The target was a YbjQ family protein from Micrococcales: MSDQPAPQRGPDWRTAGWPIPVTTAFDFPDLEVRTTIGAVSGVYATSLGLARGVSASFSALARGEVVDMTALLAEARHHALQRVVGEAQRHGGNALLGVRFDSNEVGQGQIIEIHCYGTAVVVGARRP

The starting antibody Fv, numbered sequentially along its heavy (H:) and light (L:) chains, with unprefixed residues below belonging to the target: VH: EVQLQESGTELVKPGASVKISCKASGYDLEVHPLHWVKQRPEQGLEWIGYIFPAKDTIKYNEKFKVKATLTADQSSSTAYMQLNSLTSEDSAVYFCKRNETKDGSDRYWGQGTTLTVSS VL: DIELTQSPSSLSASLGGKVTITCKASQDVYDLFGWYQHKPGKGPRLLIHYEGSSGPGIPSRFRGSGSGRDYSFSISNLEGGDIATYYCLQQYYTLTFGGGTKLEIK

A model of the two together, with the target as the first chain:
């Protein structure tokens, strides 16, 4: 499978440069966890109803144009992770492990809530 | 207690190079990015770059990419900034700085190194 | 890169008075933001950092607020020792500074 994402109008969390190393794995091949700080999380909520109703492309969404919805969700995941990166740094973390995303619809489907979480750690170089 | 101790005042001639040091104590140098900052009255504070030794990552402000070279020696807990091809525009105070954490230590800046480039 | 627009560039105020300095970031910096005092011959001194928290030994007359892109800093009950240049600073990614505010007290 090609790992190249479709062209995006907003940021994609997979391709964005982060201030600290971020992984969905539970270690880094080239880094050693020196200290585990703890779980960190962030939530980003966006209105599906507002995006559908306010966007000039709401009719396009109703016609099944997946690109706009994909861009919206990619942007939401990016923002949620930005908050988690901020939380990690505020607590002295220099890396994030085990990053996960959950999404929920709330407000009878009017709101998408993206929850991002992971483990903030302090890493150093691996010793031979 | 975090402390950053810089090398002392330098007087150098144009065209020379200088290597400014920043000795870190109270924490492990490699686990936090260490920034370098230039201060002149009319220019304010300018970010030069950072080094994150654990990841072997160096990032420069494009303005300083040719002028400055950042290194670190983990065994002596000392970071270095070399400035090349010195001119009078390089006369400034140079600070090393670590990012704050929630504990809010005011020791996260070095005391500054005054560099004077004179003919 | 993240730009900080600090206003004003200079201020003149009376002892016992109050001043306010603002700083706007070009993007959200997620409150990884601080205010520093700089006097000649000394390293910058942390005044206010995350969530408006004061640095060590900083009097409550120094106050910070804001979030996202918009941050504000004030000094009340101005003293002669407050004559300095004040900088906003973000450390979310890289390190960038506002242009500074020179404070003079009459």
């Amino acid at each position: 499978m090609s790992d190249q994402p479709a062209p995006q109008r907003g940021p994609d969390w997979r391709t964005a440069g982060w201030p600290i190393p971020v992984t969905t794995a539970f270690d880094f091949p080239d880094l050693e966890v020196r200290t585990t700080i703890g779980a960190v999380s962030g939530v980003y909520a966006t209105s599906l109803g507002l995006a559908r109703g306010v966007s000039a492309s709401f009719s396009a969404l109703a016609r099944g144009e997946v690109v706009d919805m994909t861009a919206l969700l990619a942007e939401a995941r990016h923002h949620a992770l930005q908050r988690v990166v901020g939380e990690a740094q505020r607590h002295g973390g220099n890396a994030l492990l085990g990053v996960r995303f959950d999404s929920n619809e709330v407000g009878q489907g009017q709101i998408i809530e993206i929850h991002c979480y992971g483990t903030a750690v302090v890493v150093g170089a691996r010793r031979p | 207690e975090v402390q950053l101790q810089e090398s002392g005042t330098e007087l150098v001639k144009p065209g020379a190079s200088v290597k400014i040091s920043c000795k870190a104590s109270g924490y492990d140098l490699e686990v936090h990015p260490l920034h370098w900052v230039k201060q002149r009255p009319e220019q304010g504070l300018e970010w030069i770059g950072y080094i994150f030794p654990a990841k072997d990552t160096i990032k420069y402000n494009e303005k300083f990419k040719v002028k400055a070279t950042l290194t670190a020696d983990q065994s002596s807990s000392t970071a270095y900034m070399q400035l090349n091809s010195l001119t009078s525009e390089d006369s400034a105070v140079y600070f090393c700085k670590r990012n704050e954490t929630k504990d809010g230590s005011d020791r996260y800046w070095g005391q500054g190194t005054t560099l004077t480039v004179s003919s | 890169d993240i730009e900080l627009t600090q206003s004003p560039s200079s201020l003149s105020a009376s002892l016992g008075g109050k001043v306010t300095i603002t700083c706007k970031a070009s993007q959200d910096v997620y409150d990884l933001f601080g205010w520093y005092q700089h006097k000649p011959g000394k390293g910058p001194r942390l005044l206010i950092h995350y969530e408006g928290s004061s640095g060590p030994g900083i009097p409550s007359r120094f106050r910070g607020s804001g979030s996202g892109r918009d941050y504000s800093f004030s000094i009340s009950n101005l003293e002669g020792g407050d004559i300095a240049t004040y900088y906003c600073l973000q450390q979310y990614y890289t390190l960038t500074f506002g242009g500074g505010t020179k404070l003079e007290i009459k």

All structures and changes in binding were computed, not measured.

## Candidate 1

Mutating N to G at position H:99 and Y to L at L:92 lowered predicted affinity. H:N99 had no lasting contact, but L:Y92, in CDR-L3, had rested against P19, V85 and G86. Leucine may have covered that patch less well, although the model could not place this candidate reliably.

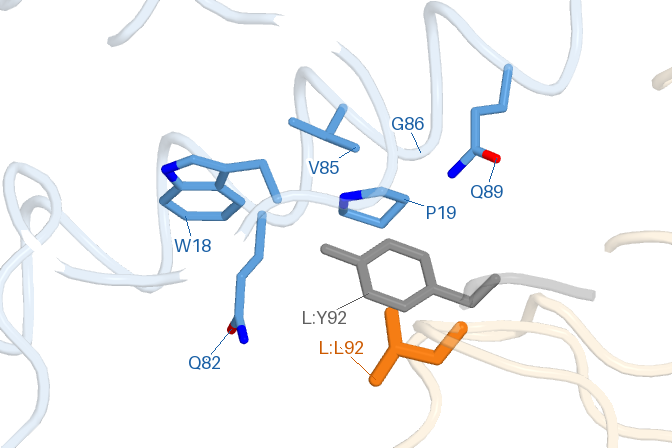
Y to L at L:92, overlaid on the earlier pose near P19, V85 and G86, with the old side chain gray, the new orange and target residues blue. Dashes in these pictures mark polar contacts in a single prediction; the text goes by what most predictions agree on, which may be fewer bonds.

## Candidate 2

With F to R at H:52, Y to K at L:30, Y to N at L:50 and Y to K at L:92, the antibody was expected to be a weaker binder. Its placement was uncertain. Four contacting rings had gone, including those against N94 and R90, and the new lysines may have been repelled by R83 and R90.

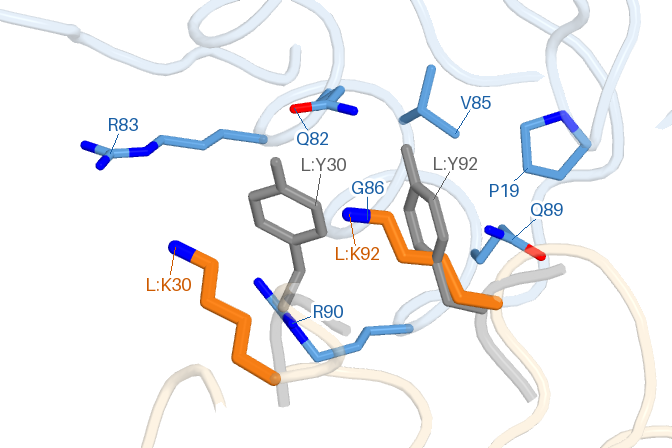
Y to K at L:30 and L:92, overlaid on the earlier pose near Q82, R83 and R90.

## Candidate 3

H to Y at H:32, E to F at H:100 and D to E at L:31 were together predicted to improve binding. H:Y32 hydrogen-bonded to the backbone of G92, which histidine had simply leaned against. L:E31 formed a salt bridge with R90, plausibly through its longer reach. L:E51 also paired with R90, while H:K102 lost its backbone bond there, and H:F100 made no consistent contact. This became the working design.

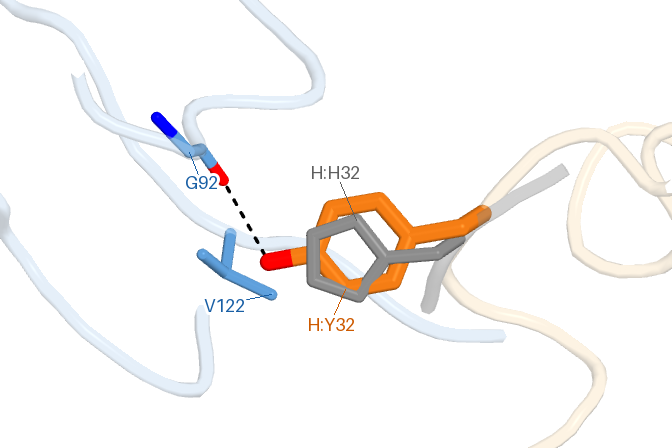
H to Y at H:32, beside G92 and V122.

## Candidate 4

Y to F at H:32, K to N at H:102 and Y to R at L:30 made the antibody far less likely to bind, by the model. No dependable arrangement emerged. Phenylalanine lacked the hydroxyl presumably bonded to G92, and arginine put a positive charge where a ring had lain against Q82 and R83. H:K102 had only grazed the target.

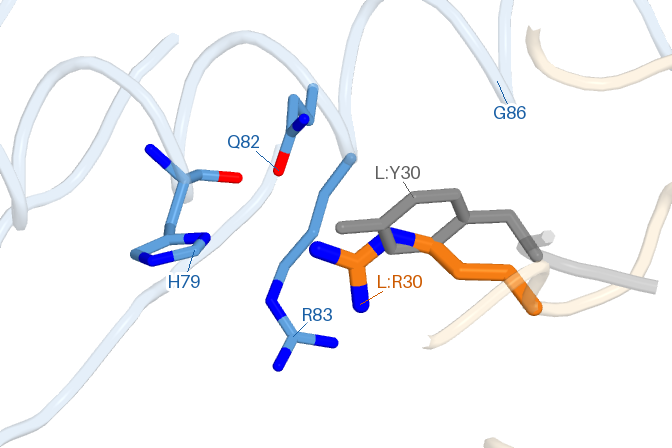
Y to R at L:30, overlaid on the earlier pose near Q82 and R83.

## Candidate 5

Predicted affinity was much lower after K to H at H:55, Q to Y at L:91 and Y to Q at L:93. H:K55 had formed a salt bridge with target D30, L:Q91 had brushed Q89, and L:Y93 had covered P19. Losing the ring on proline or crowding Q89 could have mattered, but the modelled complex was too uncertain to tell.

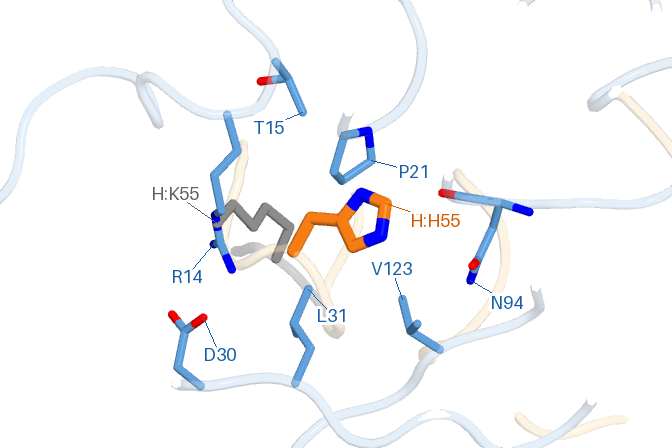
K to H at H:55, near target P21, D30 and L31.

## Candidate 6

The combination of D to L at H:28, F to L at H:52 and T to N at H:101 was far inferior by the score. Leucine could not reproduce the salt bridges from H:D28, in CDR-H1, to R34 and R127, and it offered N94 less surface than H:F52 had. H:T101 had been marginal. With the docking unresolved, these remained possible explanations.

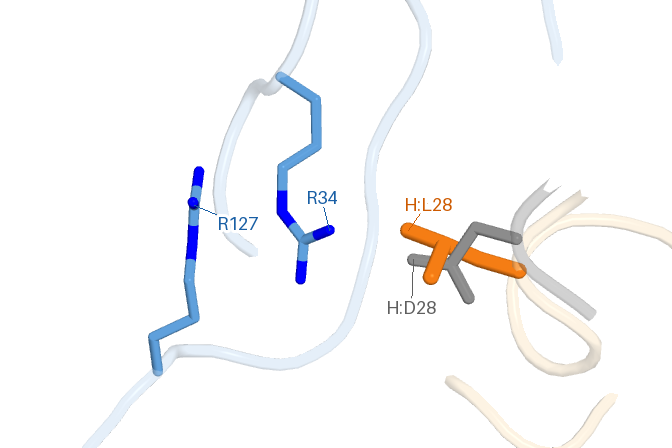
D to L at H:28, beside R34 and R127.

## Candidate 7

Y to W at L:30 with Y to N at L:92 was predicted to impair binding. Both tyrosines had hydrogen-bonded to Q82 and lain along its helix. Asparagine was perhaps too small to span P19, V85 and G86, while the fit of tryptophan could not be judged from the doubtful structure.

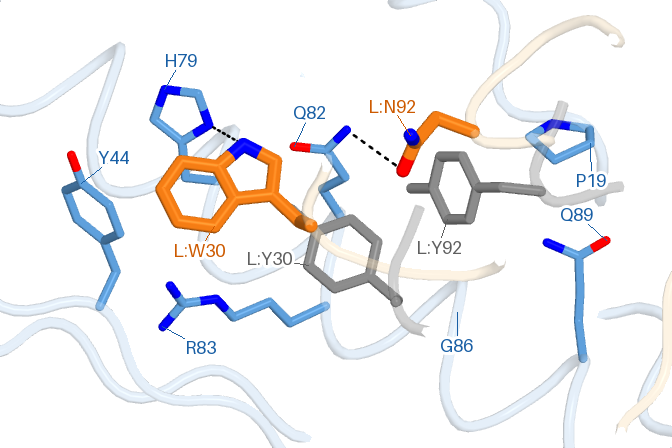
Y to W at L:30 and Y to N at L:92, near P19, Q82, R83 and G86.

## Candidate 8

D to K at H:28 and Y to F at L:30 gave what was expected to be a much weaker binder. The model settled on no clear orientation. The first mutation reversed the charge facing R34 and R127, probably turning attraction into repulsion. The second kept the ring against Q82 and R83 but removed its hydroxyl.

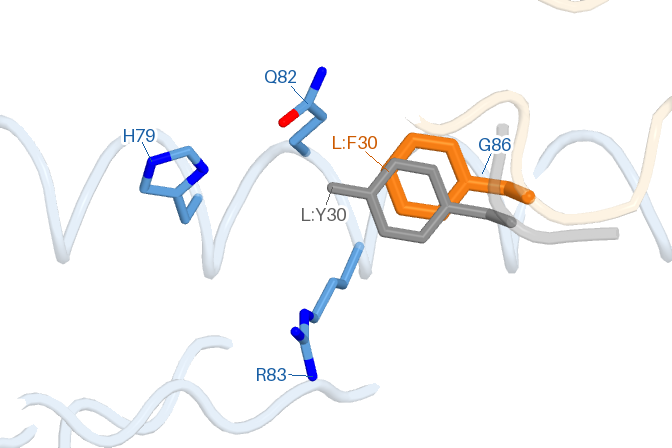
Y to F at L:30, near Q82 and R83.

## Candidate 9

E to R at H:30, L to V at L:32, Y to F at L:92 and Y to T at L:93 left predicted affinity far lower. H:E30 had paired with R34 and bonded to the backbone of A125, so arginine was probably unwelcome. The light-chain mutations trimmed side chains covering P19 and the helix around G86. No trustworthy complex was available to separate these effects.

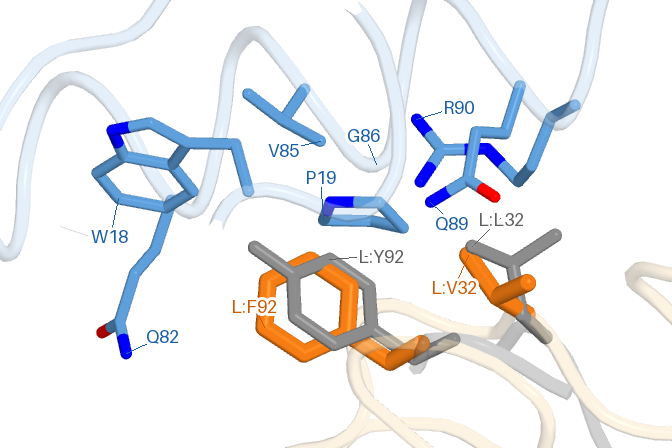
Y to F at L:92 and L to V at L:32, near P19, G86, Q89 and R90.

## Candidate 10

Carrying Y to F at L:30 and Y to W at L:92, this candidate was more likely to bind, by the model. Both positions lost their hydrogen bonds to Q82 but kept their packing, and L:F30 bonded through its backbone to R90. The broad indole of L:W92 may have suited the patch of P19, Q82, V85 and G86, where glycine left the helix exposed.

Elsewhere, H:K55 gained bonds to the backbones of W18 and P19, and L:E51 lost its salt bridge. The pair entered the working design, suggesting in hindsight that the charge reversal had been the main liability of candidate 8.

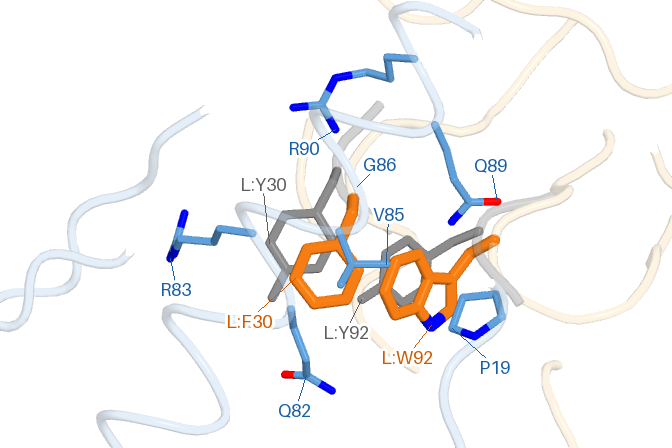
Y to F at L:30 and Y to W at L:92, near P19, Q82, R83, V85 and G86.

## Candidate 11

The single mutation F to L at L:30 was predicted to impair binding severely. Leucine still met Q82, but contact with R83 and the backbone bond to R90 disappeared. H:K55 also lost its bonds to W18 and P19, though L:W92 picked up W18. A flat ring apparently bridged Q82 and R83 in a way that a branched side chain could not.

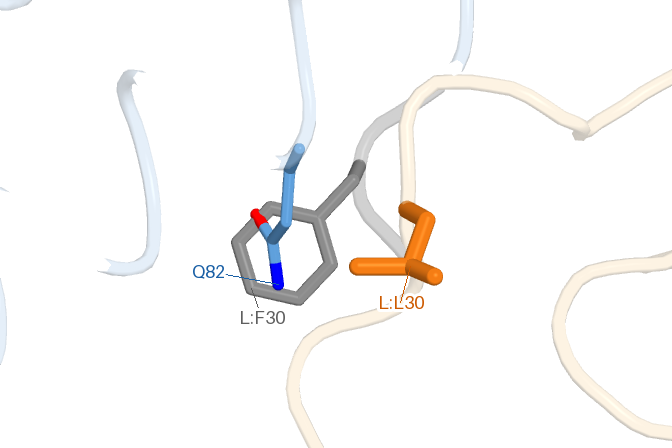
F to L at L:30 beside Q82, with the previous binder overlaid on the new pose.

## Candidate 12

K to A at H:55, in CDR-H2, raised predicted affinity. Lysine had touched T15 and P21 and bonded to the backbones of W18 and P19. Alanine retained only P21, which H:F52 now reached too. The contacts did not fully explain the gain, but confining and desolvating a flexible, charged side chain may have cost more than its bonds returned. The working design kept the alanine.

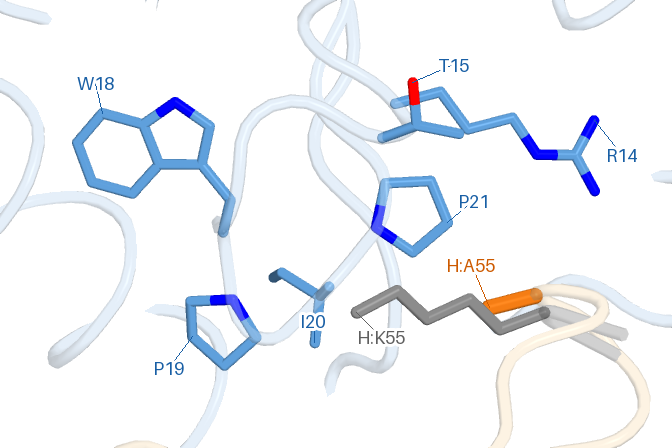
K to A at H:55, near T15, W18, P19 and P21.

## Candidate 13

P to Q at H:33, F to W at H:52, N to R at H:99 and F to L at L:33 produced a candidate that was superior by the score. H:Q33 bonded to the backbone of P19, something proline, lacking a donor, could not do. H:W52 added W13 to the existing contacts with I20, P21 and N94, and H:R99 reached Q89 with a hydrogen bond. L:L33 stayed clear of the target.

H:Y32 traded its G92 bond for contact with V122, and H:A54 settled against G124 and A125. No mutation could be credited alone, and all four joined the working design.

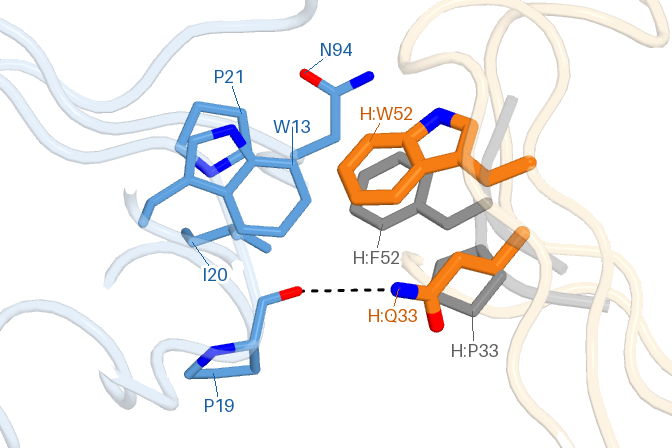
F to W at H:52 and P to Q at H:33, near W13, P19, I20, P21 and N94.

## Candidate 14

After Y to D at H:32 and F to E at L:30, the antibody was less likely to bind, by the model. L:E30 gained a salt bridge with R83 and hydrogen bonds to Q82 and R90, but no longer met H79, and H:D32 lost V122. The antibody shifted, with H:W52 leaving W13 and I20. The new polar contacts, including a restored bridge from L:E51 to R90, seemingly did not repay the lost aromatic packing.

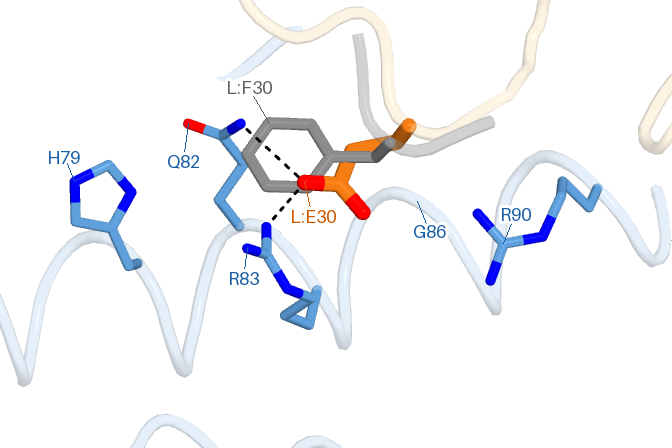
F to E at L:30, near H79, Q82, R83 and R90.

## Candidate 15

Q to F at H:33, W to E at H:52, A to W at H:55 and D to S at L:28 were expected to yield a far weaker binder. Its position could not be established. The mutations removed the donor to P19, put a charge into the largely nonpolar site around I20, added bulk beside W13 and withdrew an acid from H79 and R83. Any of these could have contributed.

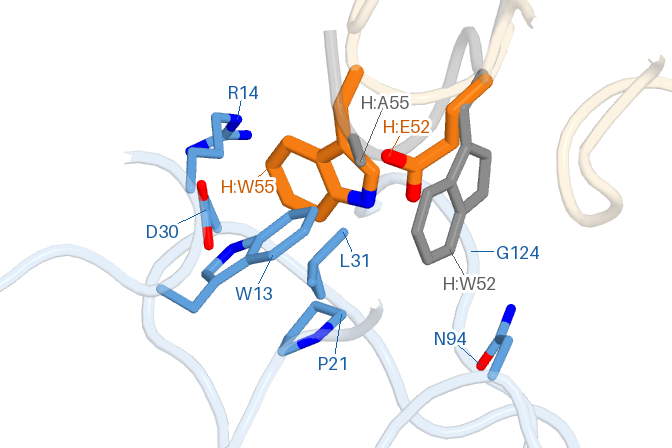
W to E at H:52 and A to W at H:55, overlaid on the earlier pose near W13, R14, P21 and N94.

## What the predictions favored

Candidate 13 was the best overall, with a confidently modelled interface and much higher predicted affinity than the start. It combined the mutations of candidates 3, 10, 12 and 13.

Its sequence was: VH: EVQLQESGTELVKPGASVKISCKASGYDLEVYQLHWVKQRPEQGLEWIGYIWPAADTIKYNEKFKVKATLTADQSSSTAYMQLNSLTSEDSAVYFCKRRFTKDGSDRYWGQGTTLTVSS VL: DIELTQSPSSLSASLGGKVTITCKASQDVFELLGWYQHKPGKGPRLLIHYEGSSGPGIPSRFRGSGSGRDYSFSISNLEGGDIATYYCLQQWYTLTFGGGTKLEIK

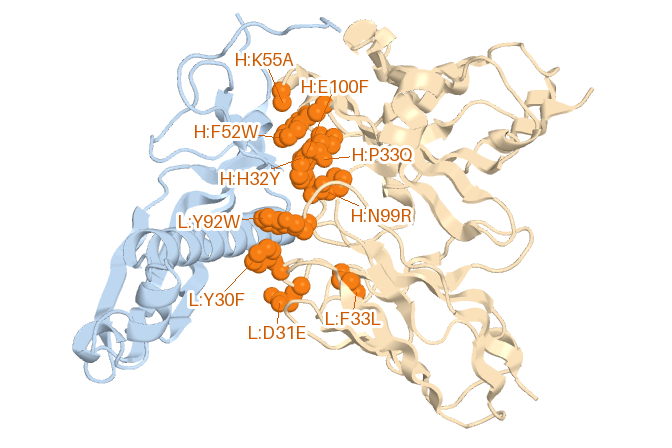
The final complex, with the target pale blue, the binder pale orange and side chains differing from the start as orange spheres.

Along the helix from H79 to H91, the predictions favored broad nonpolar side chains: L:F30 against H79, Q82 and R83, L:W92 over V85 and G86, and L:L32 and L:Y50 at R90. Around W13 and the W18 to P21 loop, they favored rings at H:52 and L:93, a small residue at H:55, and H:F100, which had come to lie between I20 and Q89.

Acids faced the arginines, with H:D28 and H:E30 at R34 and R127, and L:D28 and L:E31 at R83. H:Q33 and H:R99 supplied hydrogen bonds to P19 and Q89.

Only the preferences for F over L at L:30 and A over K at H:55 were isolated. Otherwise, the predictions generally disfavored positive charges facing the target's arginines, removing the acids paired with them, and replacing interface rings with smaller or charged side chains.